# Fitting a nanobody to translation initiation factor 1A

The site on translation initiation factor 1A posed a problem of mixed chemistry. Arginines and glutamates lay among leucines, a histidine and a tryptophan, so a binder had to cover greasy surface while accommodating charges of both signs. All structures and changes in binding described here were computed, not measured.

Target sequence: MEIEEIRIRYPEKDEVIGIVEEKLGGAHFRVACTDGKVRLCRIPGAKKRDLWIDLDMVVLVKPWELQPDERGDIVMKYNEQQVRELKRKKLLD

Starting nanobody: QVQLQESGGGLVQPGGSLRLSCAASGTISPLSLLGWYRQAPGKERELVASIDEDGDTDYAESVEGRFTISRDNVKNTLYLQMNSLKPEDTAMYYCRDDLTRSWGQGTQVTVSS

Folding the sequences together gives this model.
């Protein structure tokens, strides 16, 4: 049993956690975010090969400077262990 | 609220071509993801082609090499050029603005000898 805490990338001030609700083609996804906003998100071109996203996954979103309530980039996804920890710390329902 | 209206459908023989247009009633956001979808009788609506905010396109495997999506920002219009049409392309074709979740009413394409 490890005695260290689970290592998790937490949201910075300009980041938000969300759950993937819809796959939209072209590496675009609709994400329901914990700040109450639903964003049309993309996987940035540099991450397209390395970041596989599907429905119901929990992701870290960086809203765009233009239309930050409507658009964002998917920065990473959380694995199942990380999601349980986010819920335990009440950063995710 | 943006309203979308498709046009350019019709009856065409196999191997023929059609060009679909989708006109918007207002300005489409330059940050929108725009797409053409189709639905054949008894089947689910499927994505045919999309064009994103950077102009990058994506196509269903069944139409790649035959169909071309484009947008004209001056005319505020989305297009689908359909070449080498097959009977399997028969469907109601819809345009969609995925940012606003708006749909058009559709235009029928029928490919029959």
């Amino acid at each position: 049993m490890e005695i260290e805490e689970i290592r998790i990338r937490y949201p910075e001030k300009d980041e938000v956690i969300g759950i993937v609700e819809e796959k939209l083609g072209g590496a675009h996804f609709r994400v329901a975010c914990t700040d109450g906003k639903v964003r049309l998100c993309r996987i940035p071109g540099a991450k397209k090969r390395d970041l596989w996203i599907d429905l119901d996954m929990v992701v870290l979103v960086k809203p765009w400077e233009l239309q930050p309530d409507e658009r964002g980039d998917i920065v990473m996804k959380y694995n199942e262990q990380q999601v349980r920890e986010l819920k335990r710390k009440k950063l995710l329902d | 609220q943006v309203q979308l209206q498709e046009s350019g459908g019709g009856l065409v023989q196999p191997g023929g071509s059609l060009r679909l247009s989708c006109a918007a009633s207002g300005t489409i956001s330059p940050l929108s993801l725009l797409g053409w979808y189709r639905q054949a009788p008894g089947k689910e609506r499927e994505l045919v082609a999309s064009i994103d905010e950077d102009g990058d396109t994506d196509y269903a495997e069944s139409v790649e090499g035959r169909f071309t999506i484009s947008r004209d920002n001056v005319k505020n219009t989305l297009y689908l050029q359909m070449n080498s049409l097959k009977p399997e392309d028969t469907a109601m074709y819809y345009c969609r603005d995925d940012l606003t979740r708006s749909w058009g009413q559709g235009t029928q394409v029928t490919v029959s000898s």

Residues are numbered sequentially along each chain, not by an antibody scheme. A script chose the swaps, and each trial was built on and compared with the parent, the best design up to that point. Every swap was in the nanobody, whose binding loops are CDR1, CDR2 and CDR3.

## The strands around the target's His28 and Arg30

Trial 1 changed aspartate 52 to glutamine in CDR2 and arginine 96 to lysine in CDR3. Asp52 had rested against the target's His28, while Arg96 formed a salt bridge with its Glu22, close to the like charge of its Arg30. The predicted effect on affinity was severely detrimental. No reliable pose emerged, so neither swap could be singled out.

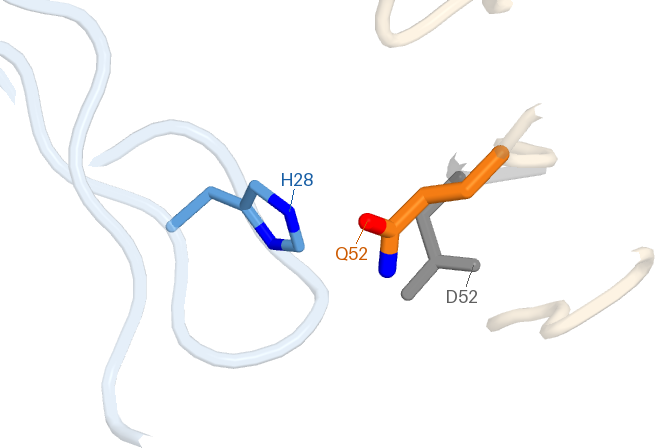
Aspartate 52 to glutamine near the target's His28, overlaid on the parent's pose; in close-ups the old side chain is gray, the new one orange and target residues blue. Only one of the repeated predictions is pictured each time, with dashes for its possible hydrogen bonds; the text follows the consensus of the predictions, so the two can differ.

Trial 2 changed serine 32 to threonine, at a CDR1 position with no lasting target contact. Our model estimated that this greatly diminished binding, and it could not place the nanobody with confidence. The contacts offered no explanation, though a branched side chain might have disturbed the loop's shape.

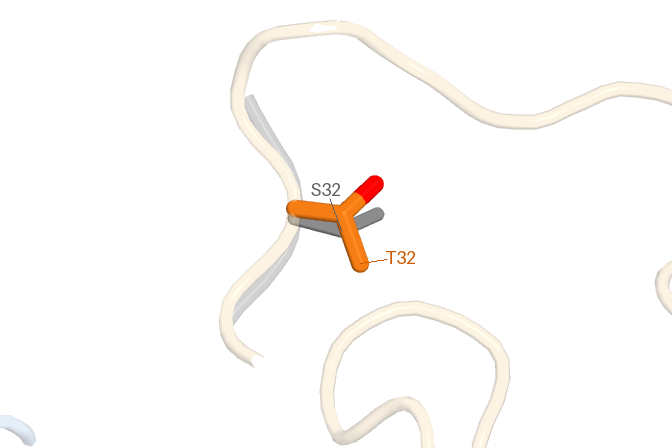
Serine 32 to threonine, with no target residue near enough to draw.

Trial 3 changed arginine 101 to histidine in CDR3. Arg101 had lain against the target's Arg30, positive charge beside positive charge. Scored against the target, the variant showed a predicted loss in affinity, and its pose was uncertain. Easing the repulsion was apparently not sufficient by itself.

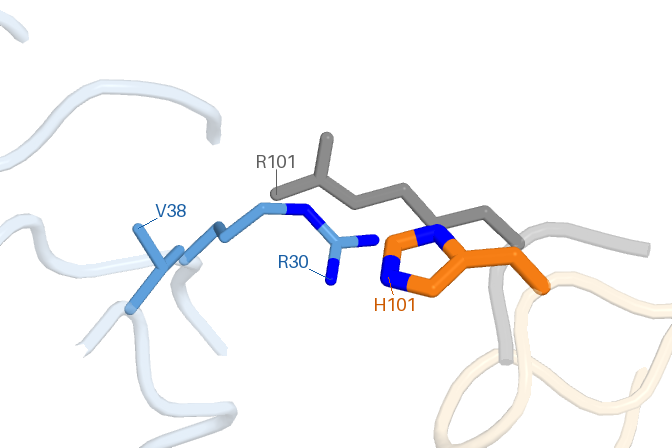
Arginine 101 to histidine, with the target's Arg30 and Val38.

Trial 4 combined leucine 33 to asparagine in CDR1 with arginine 96 to tyrosine. Leu33 had nestled against the target's His28 and Leu40, and Arg96 had paired with its Glu22. The computed effect on affinity was strongly harmful, leaving no trustworthy pose. Giving up either the greasy contact or the charge pair could have been responsible.

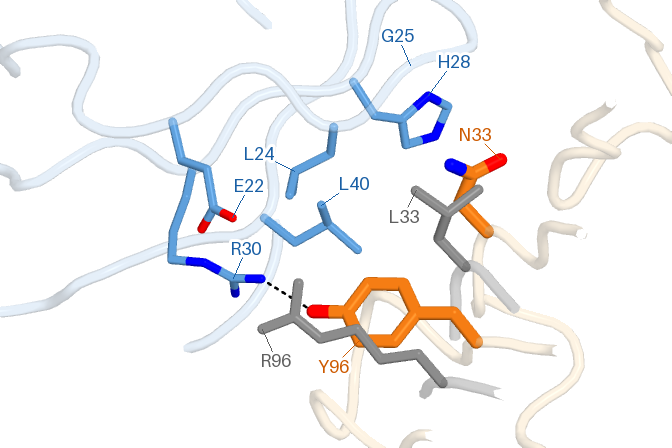
Leucine 33 to asparagine and arginine 96 to tyrosine, with the target's Glu22, Leu24, His28, Arg30 and Leu40.

## The target's Arg42 and its neighbours

Trial 5 changed aspartate 54 to glutamate in CDR2 and arginine 101 to leucine. Asp54 had formed a salt bridge with the target's Arg42, and Arg101 had touched its Arg30. Our model estimated that the pair diminished binding. Glu54 kept the bridge and Leu101 still touched Arg30, but the nanobody's Ser29 lost its hydrogen bond to the target's Gln67, and its Leu31 lost contact with the target's Leu66. The nanobody may have shifted, loosening CDR1.

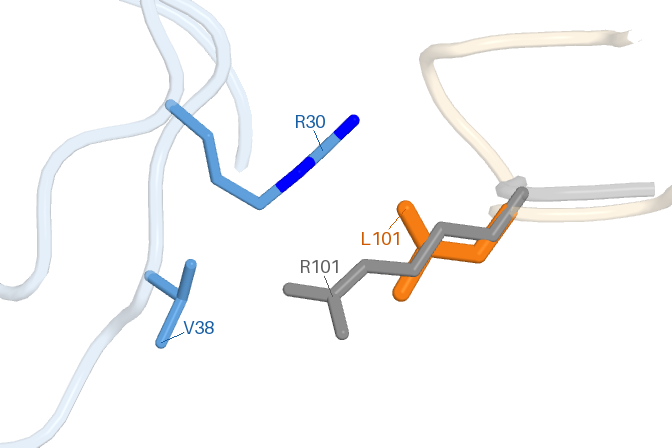
Arginine 101 to leucine, with the target's Arg30 and Val38.

Trial 6 changed glutamate 53 to tryptophan in CDR2. Glu53 had bridged to the target's Arg42 and Arg71, hydrogen-bonded to His28 and leaned on Trp64. This variant showed a large predicted loss in affinity and no dependable pose. A bulky, neutral ring probably could not replace a carboxylate seated between positive charges.

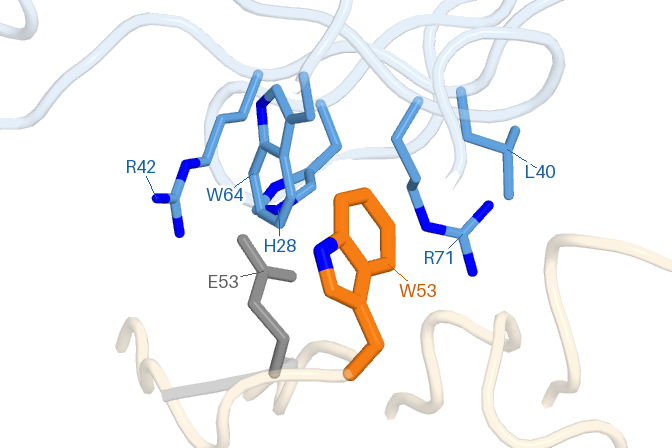
Glutamate 53 to tryptophan, with the target's His28, Leu40, Arg42, Trp64 and Arg71.

Trial 7 changed leucine 33 to phenylalanine and aspartate 52 to glutamate. Both old residues had touched the target's His28, and Leu33 also met its Leu40. The expected effect on affinity was heavily detrimental, and the binding position was unresolved. Both replacements were larger, so crowding around His28 was plausible.

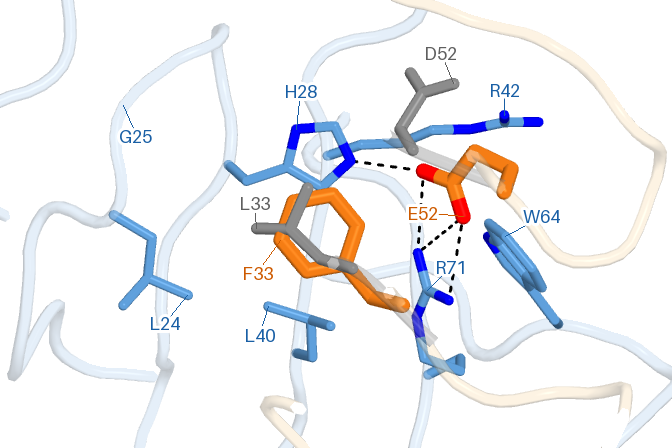
Leucine 33 to phenylalanine and aspartate 52 to glutamate, with target residues including His28, Leu40 and Arg42.

Trial 8 changed aspartate 54 to tyrosine, at the position that had bridged to the target's Arg42. Our model estimated that this weakened binding. Tyr54 lay against Arg42 and hydrogen-bonded to it, but these neutral contacts seemed a poor substitute for the charge pair.

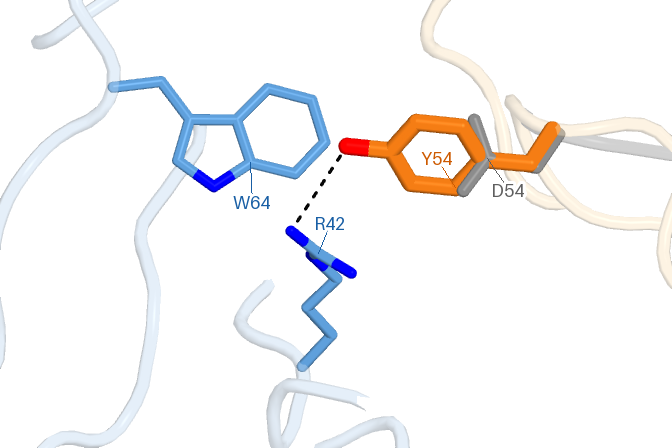
Aspartate 54 to tyrosine, with the target's Arg42 and Trp64.

## The target's Leu40 and the loop around Gln67

Trial 9 tested leucine 33 to phenylalanine alone, again replacing the contact with the target's His28 and Leu40. The variant showed a predicted drop in affinity, with its pose in doubt. Being hydrophobic was apparently not enough here, and shape probably mattered too. The drop was smaller than in trial 7, suggesting that Glu52 had added a cost there.

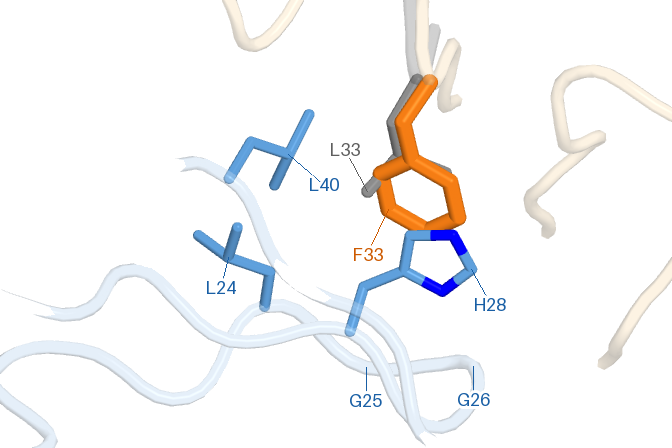
Leucine 33 to phenylalanine, with the target's Leu24, Gly25, Gly26, His28 and Leu40.

Trial 10 changed leucine 33 to aspartate and leucine 99 to asparagine in CDR3. Both leucines had touched the target's Leu40, with Leu33 also reaching His28, and Leu99 reaching Glu70 and Arg71. The modelled effect on affinity was very damaging, and no convincing complex formed. Polar groups probably covered Leu40 poorly, though the cost could not be divided between the swaps.

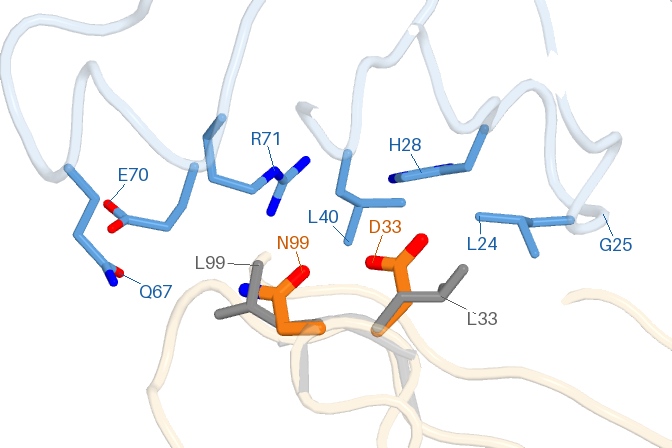
Leucine 99 to asparagine and leucine 33 to aspartate, overlaid on the parent's pose, with target residues including His28, Leu40, Glu70 and Arg71.

Trial 11 changed leucine 31 to asparagine in CDR1. Leu31 had lain against the target's Trp64, Leu66 and Gln67, with a backbone hydrogen bond to Arg71. Our model estimated that binding was essentially unchanged, and the parent stayed. Asn31 gave up Leu66 but kept the other contacts and added a hydrogen bond to Gln67, which may have offset the loss.

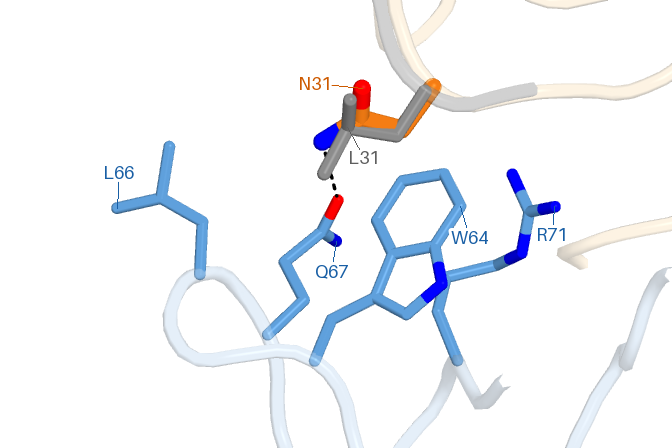
Leucine 31 to asparagine, with the target's Trp64, Leu66, Gln67 and Arg71.

Trial 12 changed serine 29 to threonine in CDR1, where Ser29 had hydrogen-bonded to the target's Gln67. The variant scored a predicted loss in affinity and could not be positioned reliably. Threonine retained a hydroxyl, so its extra methyl may have hindered the local fit.

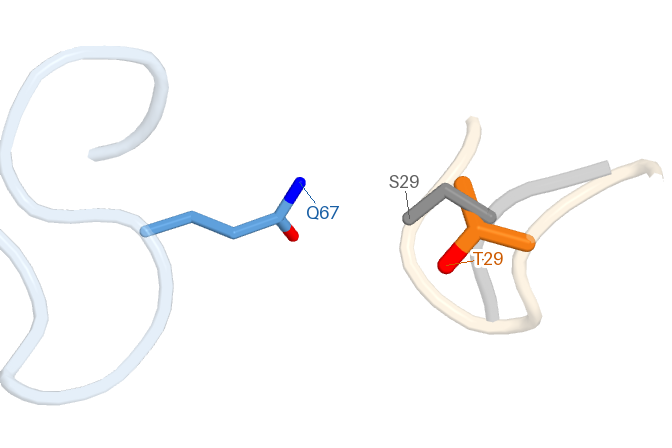
Serine 29 to threonine, with the target's Gln67.

## CDR3 and CDR2 along the target's strands

Trial 13 changed aspartate 98 to asparagine in CDR3. Asp98 had made a backbone hydrogen bond to the target's Arg30. The predicted effect on affinity was beneficial, and this variant became the parent. Asn98 kept that bond and also touched the target's Leu24. A neutral amide of similar size probably sat more comfortably near that leucine and the target's acidic Glu22.

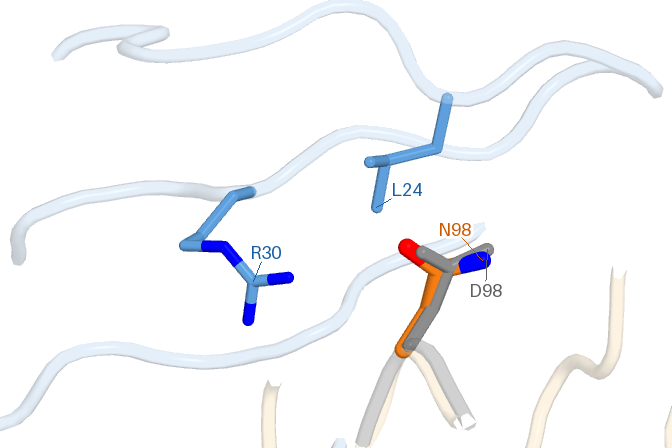
Aspartate 98 to asparagine, with the target's Leu24 and Arg30.

Trial 14 changed proline 30 to isoleucine in CDR1 and asparagine 98 to glutamate. Pro30 had no steady partner, while Asn98 met the target's Leu24 and Arg30. Our model estimated that the pair reduced binding. Ile30 found no partner either. Glu98 gained a salt bridge to Arg30 but left Leu24 and sat near the target's like-charged Glu22, which lost its bridge to the nanobody's Arg96. The new charge may have upset that network, although removing the proline could also have mattered.

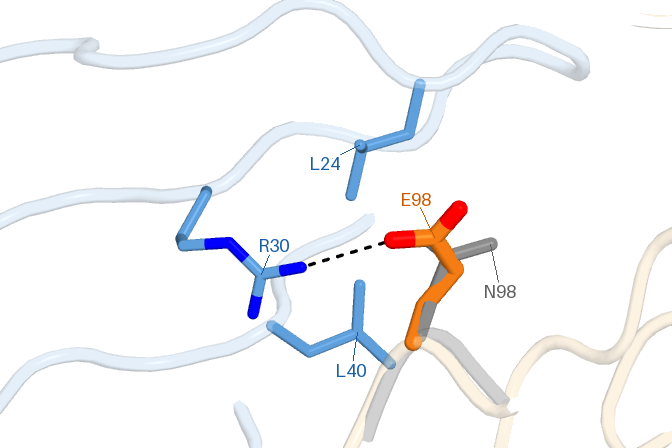
Asparagine 98 to glutamate, with the target's Leu24, Arg30 and Leu40.

Trial 15 changed aspartate 54 to serine and leucine 99 to valine. Asp54 had paired with the target's Arg42, and Leu99 had covered its Leu40, Glu70 and Arg71. The variant showed a steep predicted fall in affinity. Ser54 made no lasting contact and Val99 reached only Glu70, so both side chains were probably too short, and serine also lacked the charge.

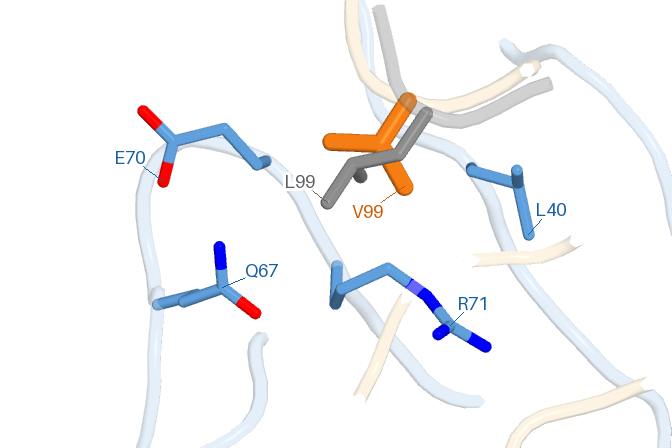
Leucine 99 to valine, with the target's Leu40, Gln67, Glu70 and Arg71.

Trial 16 changed serine 50 to leucine in CDR2 and arginine 101 to glutamate. Ser50 had no regular target contact, and Arg101 still lay against the target's Arg30. The computed effect on affinity was favorable, and this variant became the parent, carrying Asn98 with it. Leu50 rested on the target's Gly25, while Glu101 stayed against Arg30 and formed a salt bridge with it, despite the target's Glu22 nearby. Added packing and the turn from repulsion to attraction could each have helped, but neither was tested alone.

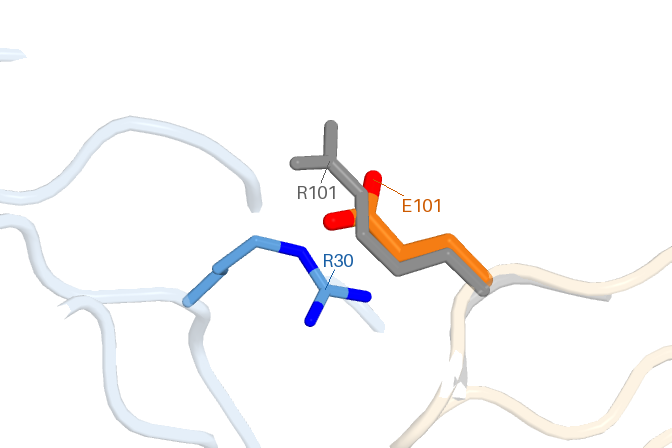
Arginine 101 to glutamate, with the target's Arg30.

## The nanobody's loops across Trp64, His28 and Arg30 of the target

Trial 17 changed leucine 31 to phenylalanine and asparagine 98 to glutamate. Leu31 had touched the target's Trp64, Leu66, Gln67 and Arg71; in this parent, Asn98 held only its backbone bond to Arg30. Our model estimated that binding diminished sharply. Phe31 kept the leucine's contacts and Glu98 bridged to Arg30, but the nanobody's Glu53 lost its hydrogen bond to the target's His28, and its Glu101 no longer lay near the target's Glu22. These changes did not readily explain so large a loss.

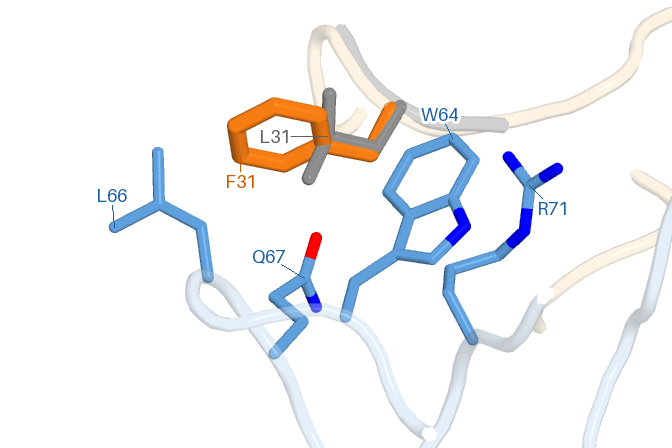
Leucine 31 to phenylalanine, with the target's Trp64, Leu66, Gln67 and Arg71.

Trial 18 changed aspartate 52 to isoleucine, at the position resting on the target's His28. The variant suffered a large predicted loss in affinity. Ile52 still touched His28, but the nanobody's Asp54 lost its salt bridge to the target's Arg42. Asp52 may therefore have helped hold CDR2 in shape for its neighbours.

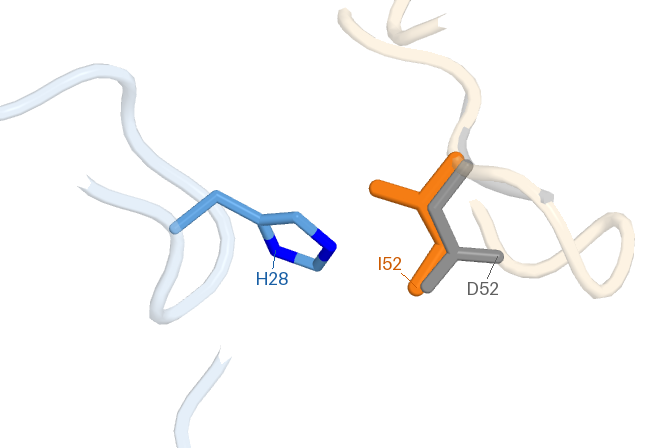
Aspartate 52 to isoleucine, with the target's His28.

Trial 19 changed leucine 33 to serine and asparagine 98 to tryptophan. In this parent Leu33 touched the target's Leu24, His28 and Leu40, and Asn98 bonded through the backbone to its Arg30. The expected effect on affinity was severely detrimental, with no credible pose. Serine may have left a gap, or tryptophan may have crowded the interface.

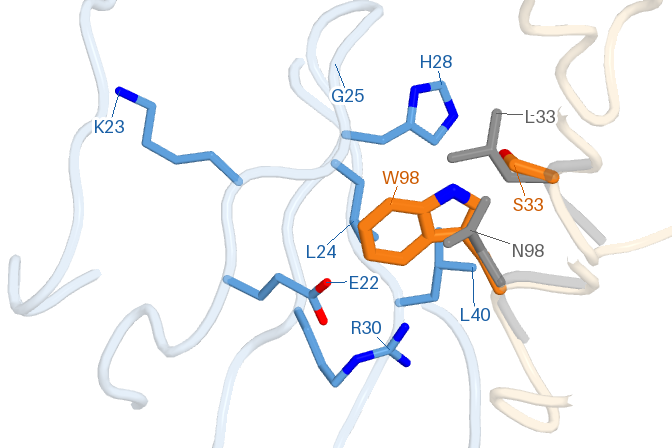
Leucine 33 to serine and asparagine 98 to tryptophan, overlaid on the parent's pose, with target residues including Leu24, His28, Arg30 and Leu40.

## The whole interface

The best design came from trial 16 and carried serine 50 to leucine, aspartate 98 to asparagine and arginine 101 to glutamate. It was predicted to bind far better than the starting nanobody, with a confidently modelled interface.

Final nanobody: QVQLQESGGGLVQPGGSLRLSCAASGTISPLSLLGWYRQAPGKERELVALIDEDGDTDYAESVEGRFTISRDNVKNTLYLQMNSLKPEDTAMYYCRDNLTESWGQGTQVTVSS

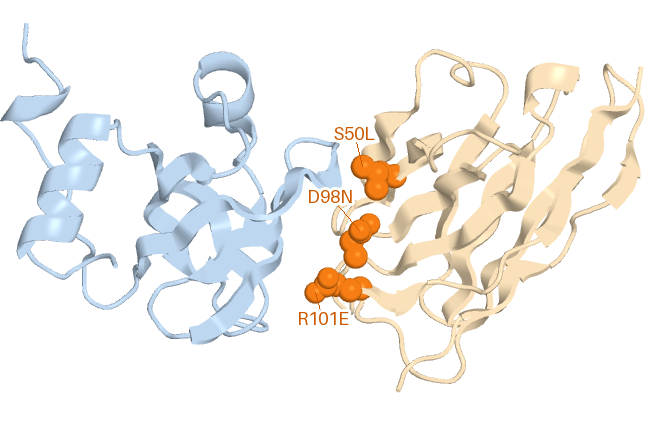
The final complex, with the target pale blue, the nanobody pale orange and side chains that differ from the start as orange spheres.

The predictions favored an acidic CDR2, with Glu53 between the target's Arg42 and Arg71, Asp54 paired with Arg42, and Asp52 against His28. They favored leucines at nanobody positions 33 and 99 over the target's Leu40, although position 99 was never changed alone. At the target's Gln67, they preferred the nanobody's small Ser29, while its position 31 accepted leucine or asparagine.

Around the target's Arg30 and Glu22, the favored nanobody arrangement was a neutral asparagine at 98, Arg96 paired with Glu22, and Glu101 paired with Arg30, together with Leu50 on the target's Gly25. Only Asn98 showed a predicted gain on its own.

The predictions argued against threonine at nanobody positions 29 and 32, bulky rings at 33, 53 and 54, and replacing Asp52. Variants with a polar residue at 33 or glutamate at 98 also fared badly, though always alongside another swap. A new salt bridge did not guarantee a predicted gain: the favored designs added contacts while keeping the existing charge pairs and leucine packing in place.